# Side-chain replacements in an antibody Fv against a Bacillaceae phage head-tail connector protein

The site on this phage head-tail connector protein posed a mixed chemical problem. Its helices set acidic side chains beside aliphatic and aromatic ones, so a binder had to cover nonpolar surface without stranding charges away from water. All structures were computer models, and all binding effects were predicted from them, not measured.

Target sequence: MMSMSLEELKLRLKMAKDDTSQDEYLTLTLEDVLDYIKVDCNQEFEEGLPSAVKMAAAKIIRSLQENSNVASQSLGDMSKSFFEGATMKEAKNLYRPFVKPKGRFL

Starting Fv: VH: QVQLVQSGGGLVQPGGSLRVSCAASGFAFRISRMDWVRQAPGKGFEWVGRSKAEVDDYTTEYAASVRGRFTISRHTSEDLLYLELNTVKTEDTAVYFCAREPFFLSLMPGFGPILYIWGQGTMVTVSS VL: DIQMTQSPSSVSASVGDRVIITCRASQGISNNLAWYQQKPGRAPRLLIYDASILRSGVPSRFSGRGSGTEFTLTINSLQPEDFATYYCQQGYSLPLTFGGGTKVEIK

The predicted pose of the binder on its target:
């Protein structure tokens, strides 16, 4: 489910629409981040992504772009620092109202 | 475009060796765990092994059926994943797939591995 | 090793039918179950992970349920493109193990 288009993501990242230089990276990264949010929320967002979820995804991706050139450190160190850092916490706070209990029957 | 493009394979005699390659594009190869899975003709899937990501120093894990005979490795600057099949047996005949595990999902506590993106498969035939 | 038992091994169905596929684990695997679709001569495609969560781009007629040891994949209103073989896979422990597959065929 891709309720957020690449064009919409570029807008939130303040990238030019015709700037295709990062299209492959952004497409994969958006899919990964949205899947993470769905797992963390324990729901599919069948009615579409709330604005808060879209904001969270864009915030995460912007932060990943800013950290992609940490050349001297392993990605593992970067992942732990990023995952536990302020940006990730802020993103989680944005989508926290949409977190559903695990084990719900549907 | 996110792709895993495989190459190598073919016919090999029992006891022989060959290498199957998997070229990654369109994703962050170094942070992704990568798996090899095989499917014998007309049968289901058997996990072969995996290469962990950079965070785990690319350490490898293997199914018991191939441990000691197969080697998984990477050429990280070229985004290549390798499977070296050594001392092959007729029961190694299968289509071999490389697959990518998700990066963010793998960070969730209690999340188990899933095979998110698959290569097209490479046939290895072991025949005397 | 955790054994995954899939049933039925095949299903003959018509377009519009509801198809239910069951996967049983030899021990508890929490929600660590994925479902894959494979068409002949092709690589599998991930449909559902964490037992019930649809991968992006998978049609909503697919749904997954279950936890622990028993899981189901349901296809509501079967479409022509859904004729394929379906596999479950546990991700609770290594080695990763798969069900034997369920071939969904046109009636």
């Amino acid at each position: 489910m891709m309720s957020m288009s690449l064009e919409e993501l570029k807008l939130r990242l303040k990238m030019a629409k015709d700037d295709t230089s990062q299209d492959e990276y952004l497409t994969l990264t958006l899919e990964d981040v949205l899947d993470y949010i769905k797992v963390d929320c324990n729901q599919e967002f069948e009615e579409g992504l709330p604005s808060a979820v879209k904001m969270a995804a864009a915030k995460i991706i912007r932060s990943l772009q800013e950290n992609s050139n940490v050349a001297s450190q392993s990605l593992g160190d970067m992942s732990k620092s990023f995952f536990e850092g302020a940006t990730m916490k802020e993103a989680k706070n944005l989508y926290r109202p949409f977190v559903k209990p695990k084990g719900r029957f549907l | 475009q996110v792709q895993l493009v495989q190459s190598g394979g073919g016919l090999v005699q029992p006891g022989g060796s060959l290498r199957v390659s998997c070229a990654a594009s369109g994703f962050a190869f170094r942070i992704s765990r990568m798996d090899w899975v095989r499917q014998a003709p007309g049968k289901g899937f058997e996990w072969v092994g995996r290469s962990k990501a950079e965070v785990d120093d690319y350490t490898t894990e293997y199914a018991a059926s191939v441990r000691g005979r197969f080697t998984i490795s990477r050429h990280t600057s070229e985004d290549l994943l390798y499977l070296e099949l050594n001392t092959v047996k007729t029961e190694d005949t299968a289509v071999y797939f490389c697959a990518r595990e998700p990066f963010f999902l793998s960070l969730m506590p209690g999340f188990g591995p899933i095979l998110y993106i698959w290569g097209q498969g490479t046939m290895v035939t072991v025949s005397s | 090793d955790i054994q995954m038992t899939q049933s039925p091994s095949s299903v003959s169905a018509s377009v519009g039918d509801r198809v239910i596929i069951t996967c049983r684990a030899s021990q508890g695997i929490s929600n660590n179950l994925a479902w894959y679709q494979q068409k002949p001569g092709r690589a599998p495609r991930l449909l559902i992970y964490d037992a019930s969560i649809l991968r992006s781009g998978v049609p909503s007629r697919f749904s997954g349920r279950g936890s622990g040891t028993e899981f189901t994949l349901t296809i509501n209103s079967l479409q022509p493109e859904d004729f394929a073989t379906y596999y479950c896979q546990q991700g609770y422990s290594l080695p990763l193990t798969f069900g034997g597959g369920t071939k969904v065929e046109i009636k």

Numbering runs sequentially along each chain. Binder residues are marked heavy or light; all others belong to the target. Each variant was compared with the parent, the best design up to that point.

## Heavy P102E/L105G with light Y49M

The predicted effect of heavy P102E/L105G with light Y49M was unfavorable. No reliable pose emerged, and the parent was kept. In it, CDR-H3 heavy Pro102 grazed Asp32, heavy Leu105 lay against Asp35, Tyr36 and Val39, and framework light Tyr49 hydrogen-bonded to Asp35. Lost packing, the missing hydroxyl or a carboxylate near Asp32 could each have contributed.

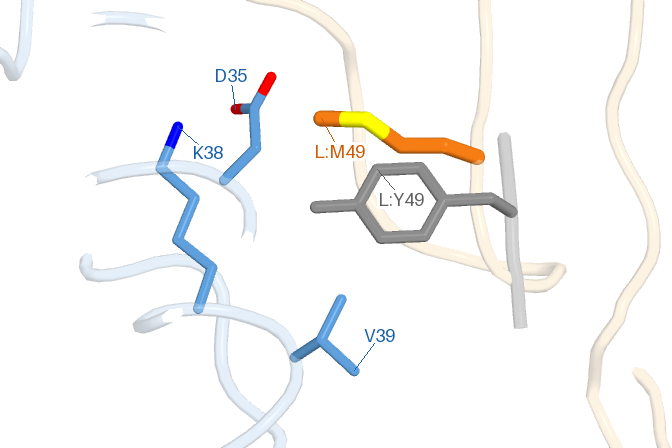
Light Y49M near target Asp35, Lys38 and Val39, with the old side chain gray, the new one orange and target residues blue. Throughout, dashed lines are the polar contacts of just the one model drawn; a bond that most other predictions lack is treated as absent in the text.

## Heavy L105F/Y116Q

Relative to the parent, heavy L105F/Y116Q reduced modeled binding and left the pose uncertain. CDR-H3 heavy Tyr116 had rested on Glu31 and Asp35, hydrogen-bonding to the latter. Glutamine can donate a hydrogen bond but lacks the ring, while phenylalanine may have crowded the leucine's site.

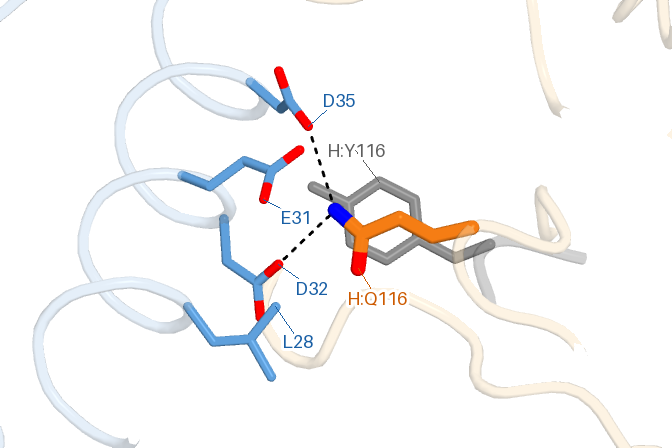
Heavy Y116Q near target Leu28, Glu31, Asp32 and Asp35.

## Heavy P102R/L105F with light S56H

When modeled, heavy P102R/L105F with light S56H appeared to impair binding. Arginine might have complemented Asp32, but no dependable pose supported this. All three side chains grew, including CDR-L2 light Ser56, which had only skirted Glu31, Asp35 and Lys38, so crowding was plausible.

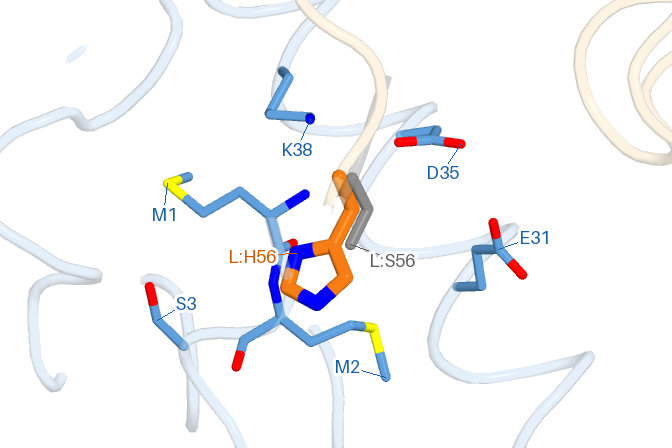
Light S56H laid onto the parent's pose, near target Glu31, Asp35 and Lys38.

## Heavy F104Y with light L54E

According to the model, heavy F104Y with light L54E probably weakened recognition, although the pose was unresolved. CDR-H3 heavy Phe104 had nestled among Asp32, Val33, Tyr36, Ile60, Leu64 and Phe82, a largely nonpolar pocket where a hydroxyl could be costly to bury. CDR-L2 light Leu54 had bonded to Lys38 and Glu44 through its backbone, and glutamate there risked repelling Glu44.

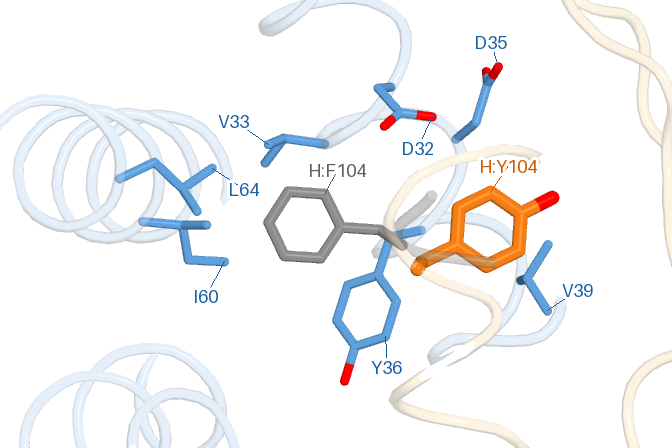
Heavy F104Y near target Val33, Tyr36, Ile60 and Leu64.

## Heavy V55L/R100D

Predicted binding deteriorated after heavy V55L/R100D, and the complex could not be placed reliably. CDR-H2 heavy Val55 had touched Gly76, and CDR-H3 heavy Arg100 had leaned on Leu28. Aspartate shortened that reach and reversed the charge beside an acidic helix, a possible penalty.

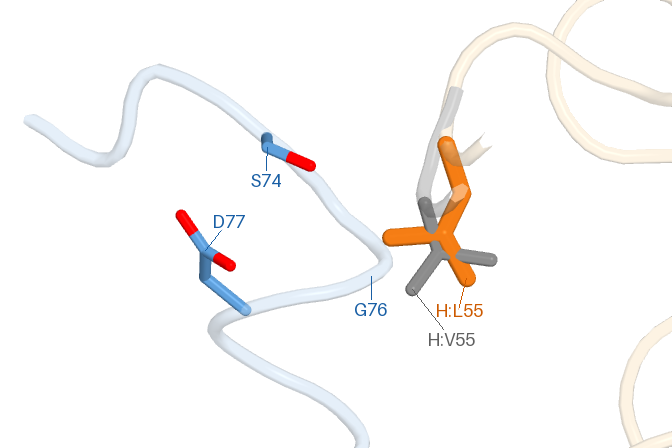
Heavy V55L near target Ser74, Gly76 and Asp77.

## Heavy R100K with light S56N

Heavy R100K with light S56N had an unfavorable computed effect, again without a trustworthy pose. Lysine preserved the charge facing Leu28, and asparagine remained polar near Asp35. The parent's contacts did not explain the loss.

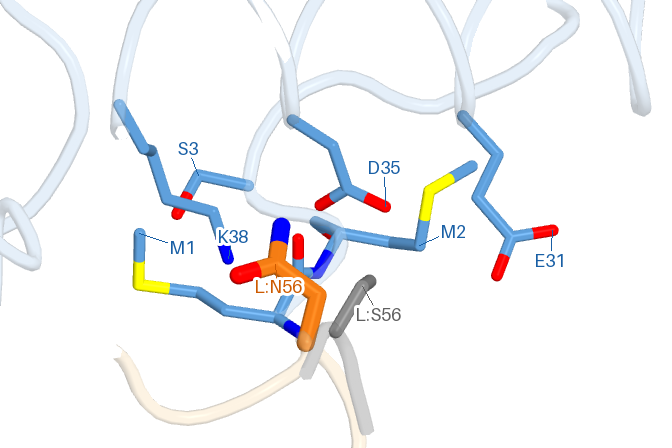
Light S56N laid onto the parent's pose, near target Glu31, Asp35 and Lys38.

## Heavy E54L with light I53W

Heavy E54L with light I53W improved modeled binding, and this variant became the parent. In CDR-L2, light Ile53 had met Val39 and Glu44; tryptophan also reached Lys38, Asn42 and Gln43, suggesting that a broad ring suited this helix end and adjoining loop. CDR-H2 heavy Leu54 stayed against Leu75 but gave up the glutamate's hydrogen bond to that residue's backbone.

Elsewhere, light Ser56 gained contact with Glu31, while heavy Ile31 left Leu75 and heavy Tyr116 lost its packing against Asp35.

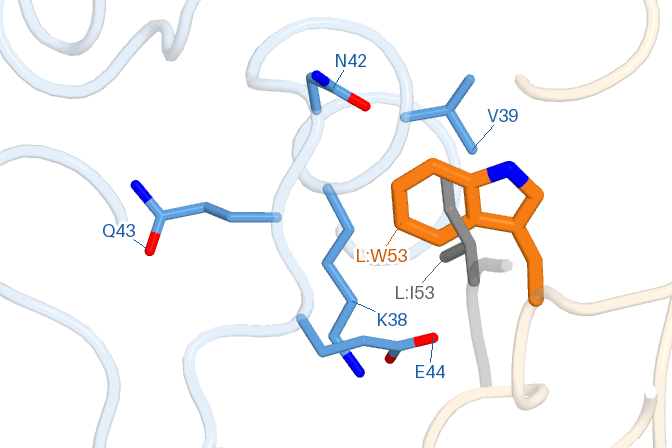
Light I53W near target Lys38, Val39, Asn42, Gln43 and Glu44.

## Heavy F104I with light Y49F

In the model, heavy F104I with light Y49F appeared to enhance binding, and both were carried forward. Heavy Ile104 kept the backbone hydrogen bond to Asp32 and contact with Val33, Tyr36, Leu64 and Phe83, but no longer reached Ile60 or Phe82. Neighboring heavy Phe103 gained Leu64, while heavy Phe111 lost Val39.

Light Phe49 covered Asp35 and Val39 like the tyrosine, which had no hydrogen bond to the target in this parent. Shedding an unused hydroxyl or repacking CDR-H3 may have helped.

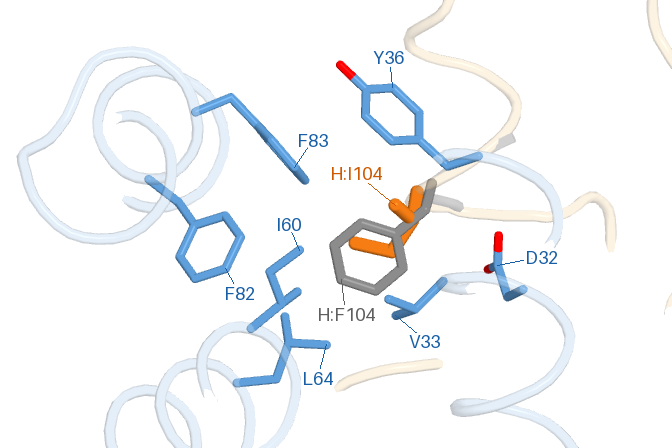
Heavy F104I near target Val33, Tyr36, Ile60, Leu64, Phe82 and Phe83.

## Heavy F27Y/A28D/I31L

By prediction, heavy F27Y/A28D/I31L in CDR-H1 probably impaired recognition, and the parent stood. Heavy Phe27 had contacted Leu64, Asn67, Ser68 and Leu75, whereas tyrosine only brushed Tyr25. Heavy Asp28 loosened the alanine's contact with Tyr25, and heavy Leu31 remained marginal, like the isoleucine. A new hydrogen bond from heavy Ser25 to Glu24 apparently did not compensate.

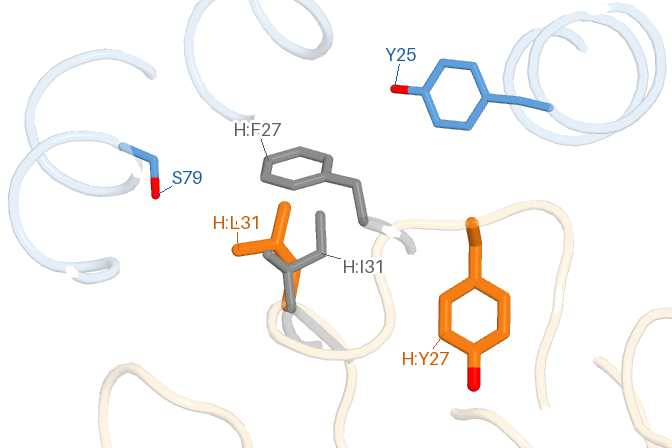
Heavy F27Y/I31L near target Tyr25 and Ser79, with the parent laid onto the new pose.

## Heavy F103G/I104T/L105E

Computed binding deteriorated sharply after heavy F103G/I104T/L105E, with no credible pose. All three parent residues had hydrogen-bonded to Asp32 through their backbones while their side chains covered Leu64, Val33, Tyr36 and Asp35. The replacements stripped nonpolar surface, added flexibility and put a carboxylate near two aspartates, plausibly unseating the loop.

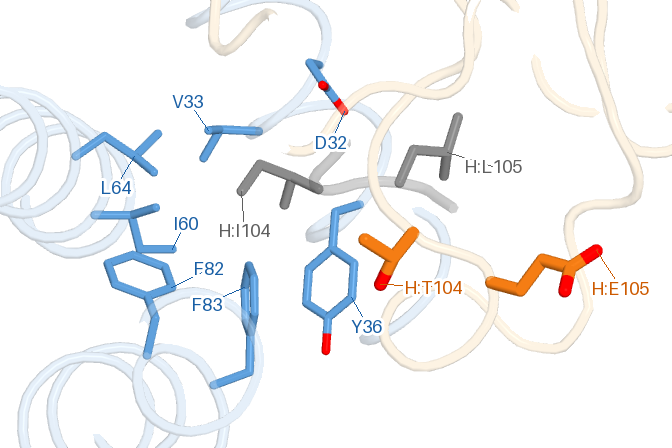
Heavy I104T/L105E laid onto the parent's pose, near target Asp32, Val33, Tyr36 and Leu64.

## Heavy L105I with light S56D

The predicted effect of heavy L105I with light S56D was strongly unfavorable, and the pose was undetermined. Light Ser56 had by then formed hydrogen bonds with Asp35 and Lys38 and touched Glu31, so aspartate risked repulsion from the acidic pair. Branching near the backbone at heavy Ile105 might also have disturbed the bond to Asp32.

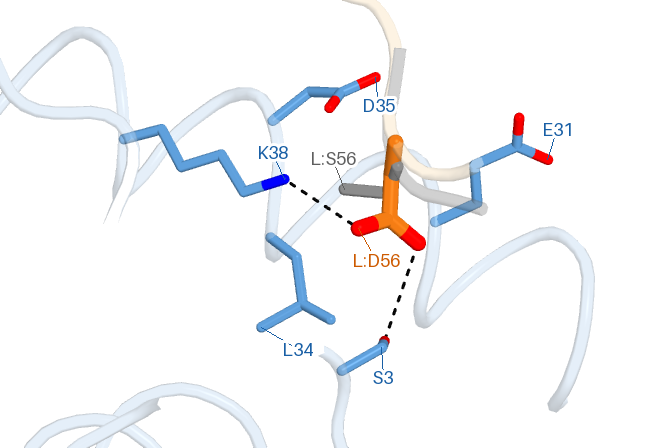
Light S56D near target Glu31, Asp35 and Lys38.

## Heavy L54E/V55I/M108R

Against the parent, heavy L54E/V55I/M108R improved modeled binding, and all three were retained. CDR-H3 heavy Met108 had lain across Tyr36, Val39 and Asp40. Arginine preserved the first two contacts and formed a salt bridge with Asp40, matching a nonpolar stretch that ended in a charge. This was a plausible, though not isolated, source of the gain.

The restored heavy Glu54 still touched Leu75, heavy Ile55 still touched Gly76, and heavy Ile31 regained Leu75.

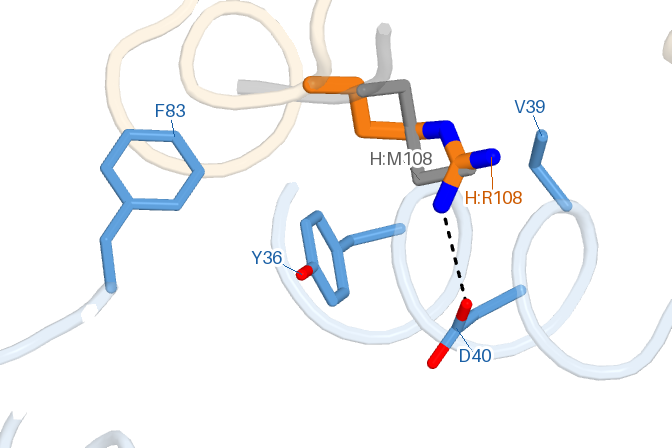
Heavy M108R near target Tyr36, Val39, Asp40 and Phe83.

## Heavy F103K/R108H

As modeled, heavy F103K/R108H appeared to impair binding severely, leaving no dependable pose. Lysine put a charge where phenylalanine had covered Leu64. Histidine, shorter and mostly neutral, was unlikely to sustain the salt bridge with Asp40.

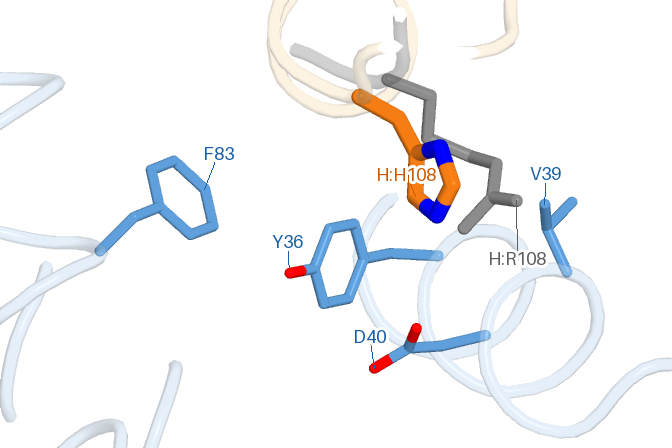
Heavy R108H near target Tyr36, Val39, Asp40 and Phe83.

## Heavy F27L/P102G

According to the model, heavy F27L/P102G probably weakened recognition greatly. Heavy Phe27 had engaged Leu64, Ser68, Leu75 and Met78, but leucine met only Tyr25. Heavy Gly102 grazed Asp32 as proline had, though it may have loosened CDR-H3. Heavy Ile31 and heavy Glu54 both lost Leu75, heavy Ile55 moved from Gly76 to Met78, and heavy Ile104 gained Phe83. The pattern suggested that the phenyl ring had helped hold this side of the interface.

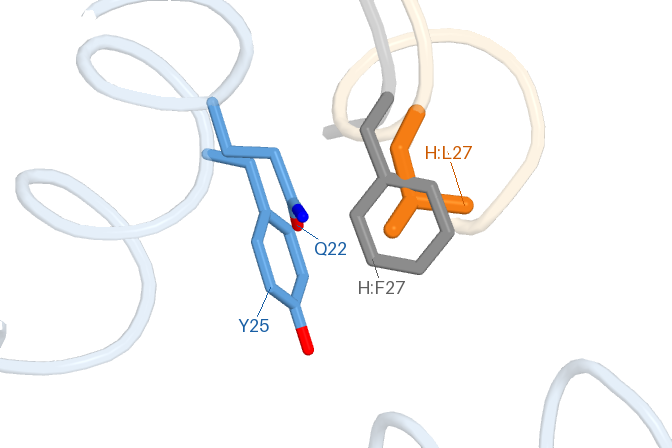
Heavy F27L near target Gln22 and Tyr25, with the parent laid onto the new pose.

## Heavy I55A with light W53T

Predicted binding fell steeply after heavy I55A with light W53T. Heavy Ala55 only skimmed Gly76 and its neighbors, and light Thr53 kept just Val39 from the tryptophan's broad footprint. The heavy Arg108 salt bridge also disappeared, as did contacts of heavy Phe27 with Met78 and light Ser56 with Glu31. Trimming both flanks may have loosened the whole interface.

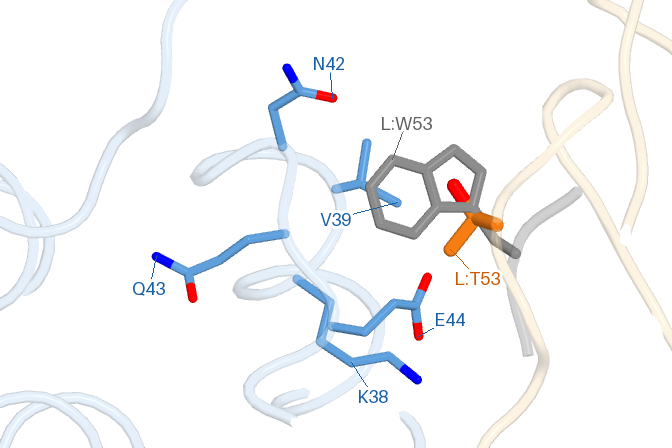
Light W53T near target Lys38, Val39, Asn42, Gln43 and Glu44.

## The final design and what the target favored

The best design carried heavy V55I/F104I/M108R and light Y49F/I53W. Its predicted binding far exceeded that of the starting Fv, with moderate confidence in the interface.

Final Fv: VH: QVQLVQSGGGLVQPGGSLRVSCAASGFAFRISRMDWVRQAPGKGFEWVGRSKAEIDDYTTEYAASVRGRFTISRHTSEDLLYLELNTVKTEDTAVYFCAREPFILSLRPGFGPILYIWGQGTMVTVSS VL: DIQMTQSPSSVSASVGDRVIITCRASQGISNNLAWYQQKPGRAPRLLIFDASWLRSGVPSRFSGRGSGTEFTLTINSLQPEDFATYYCQQGYSLPLTFGGGTKVEIK

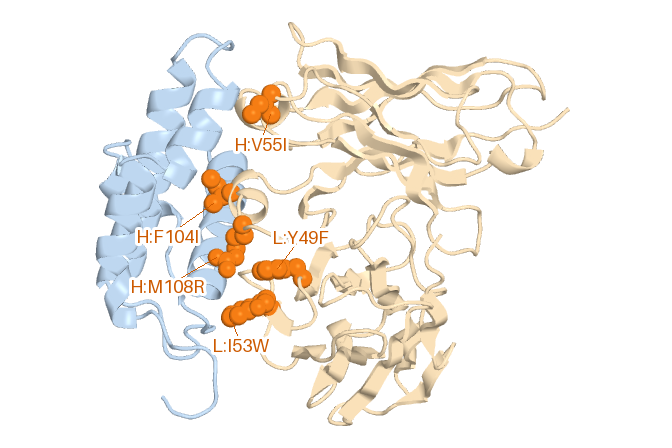
The final complex, with the target pale blue, the binder pale orange and side chains that differ from the start as orange spheres.

Because replacements were always combined, individual preferences remained inferences. The predictions favored a nonpolar CDR-H3 core of heavy Phe103, Ile104 and Leu105, with its backbone bonded to Asp32 and its side chains covering Val33, Tyr36 and Leu64. Nearby charges were met by heavy Arg108 at Asp40, light Arg55 at Glu31, and heavy Tyr116 and the small light Ser56 at Asp35, which light Phe49 also covered.

On the flanks, the models favored the broad light Trp53 over Lys38 to Glu44, heavy Phe27 against Leu64 and Leu75, and a β-branched aliphatic residue at heavy 55 against Gly76. Heavy 54 accepted either leucine or glutamate. They disfavored variants that put polar side chains into the core, added carboxylates beside the acidic helix, shrank the flanking residues, or replaced heavy Arg100, Pro102 or Leu105.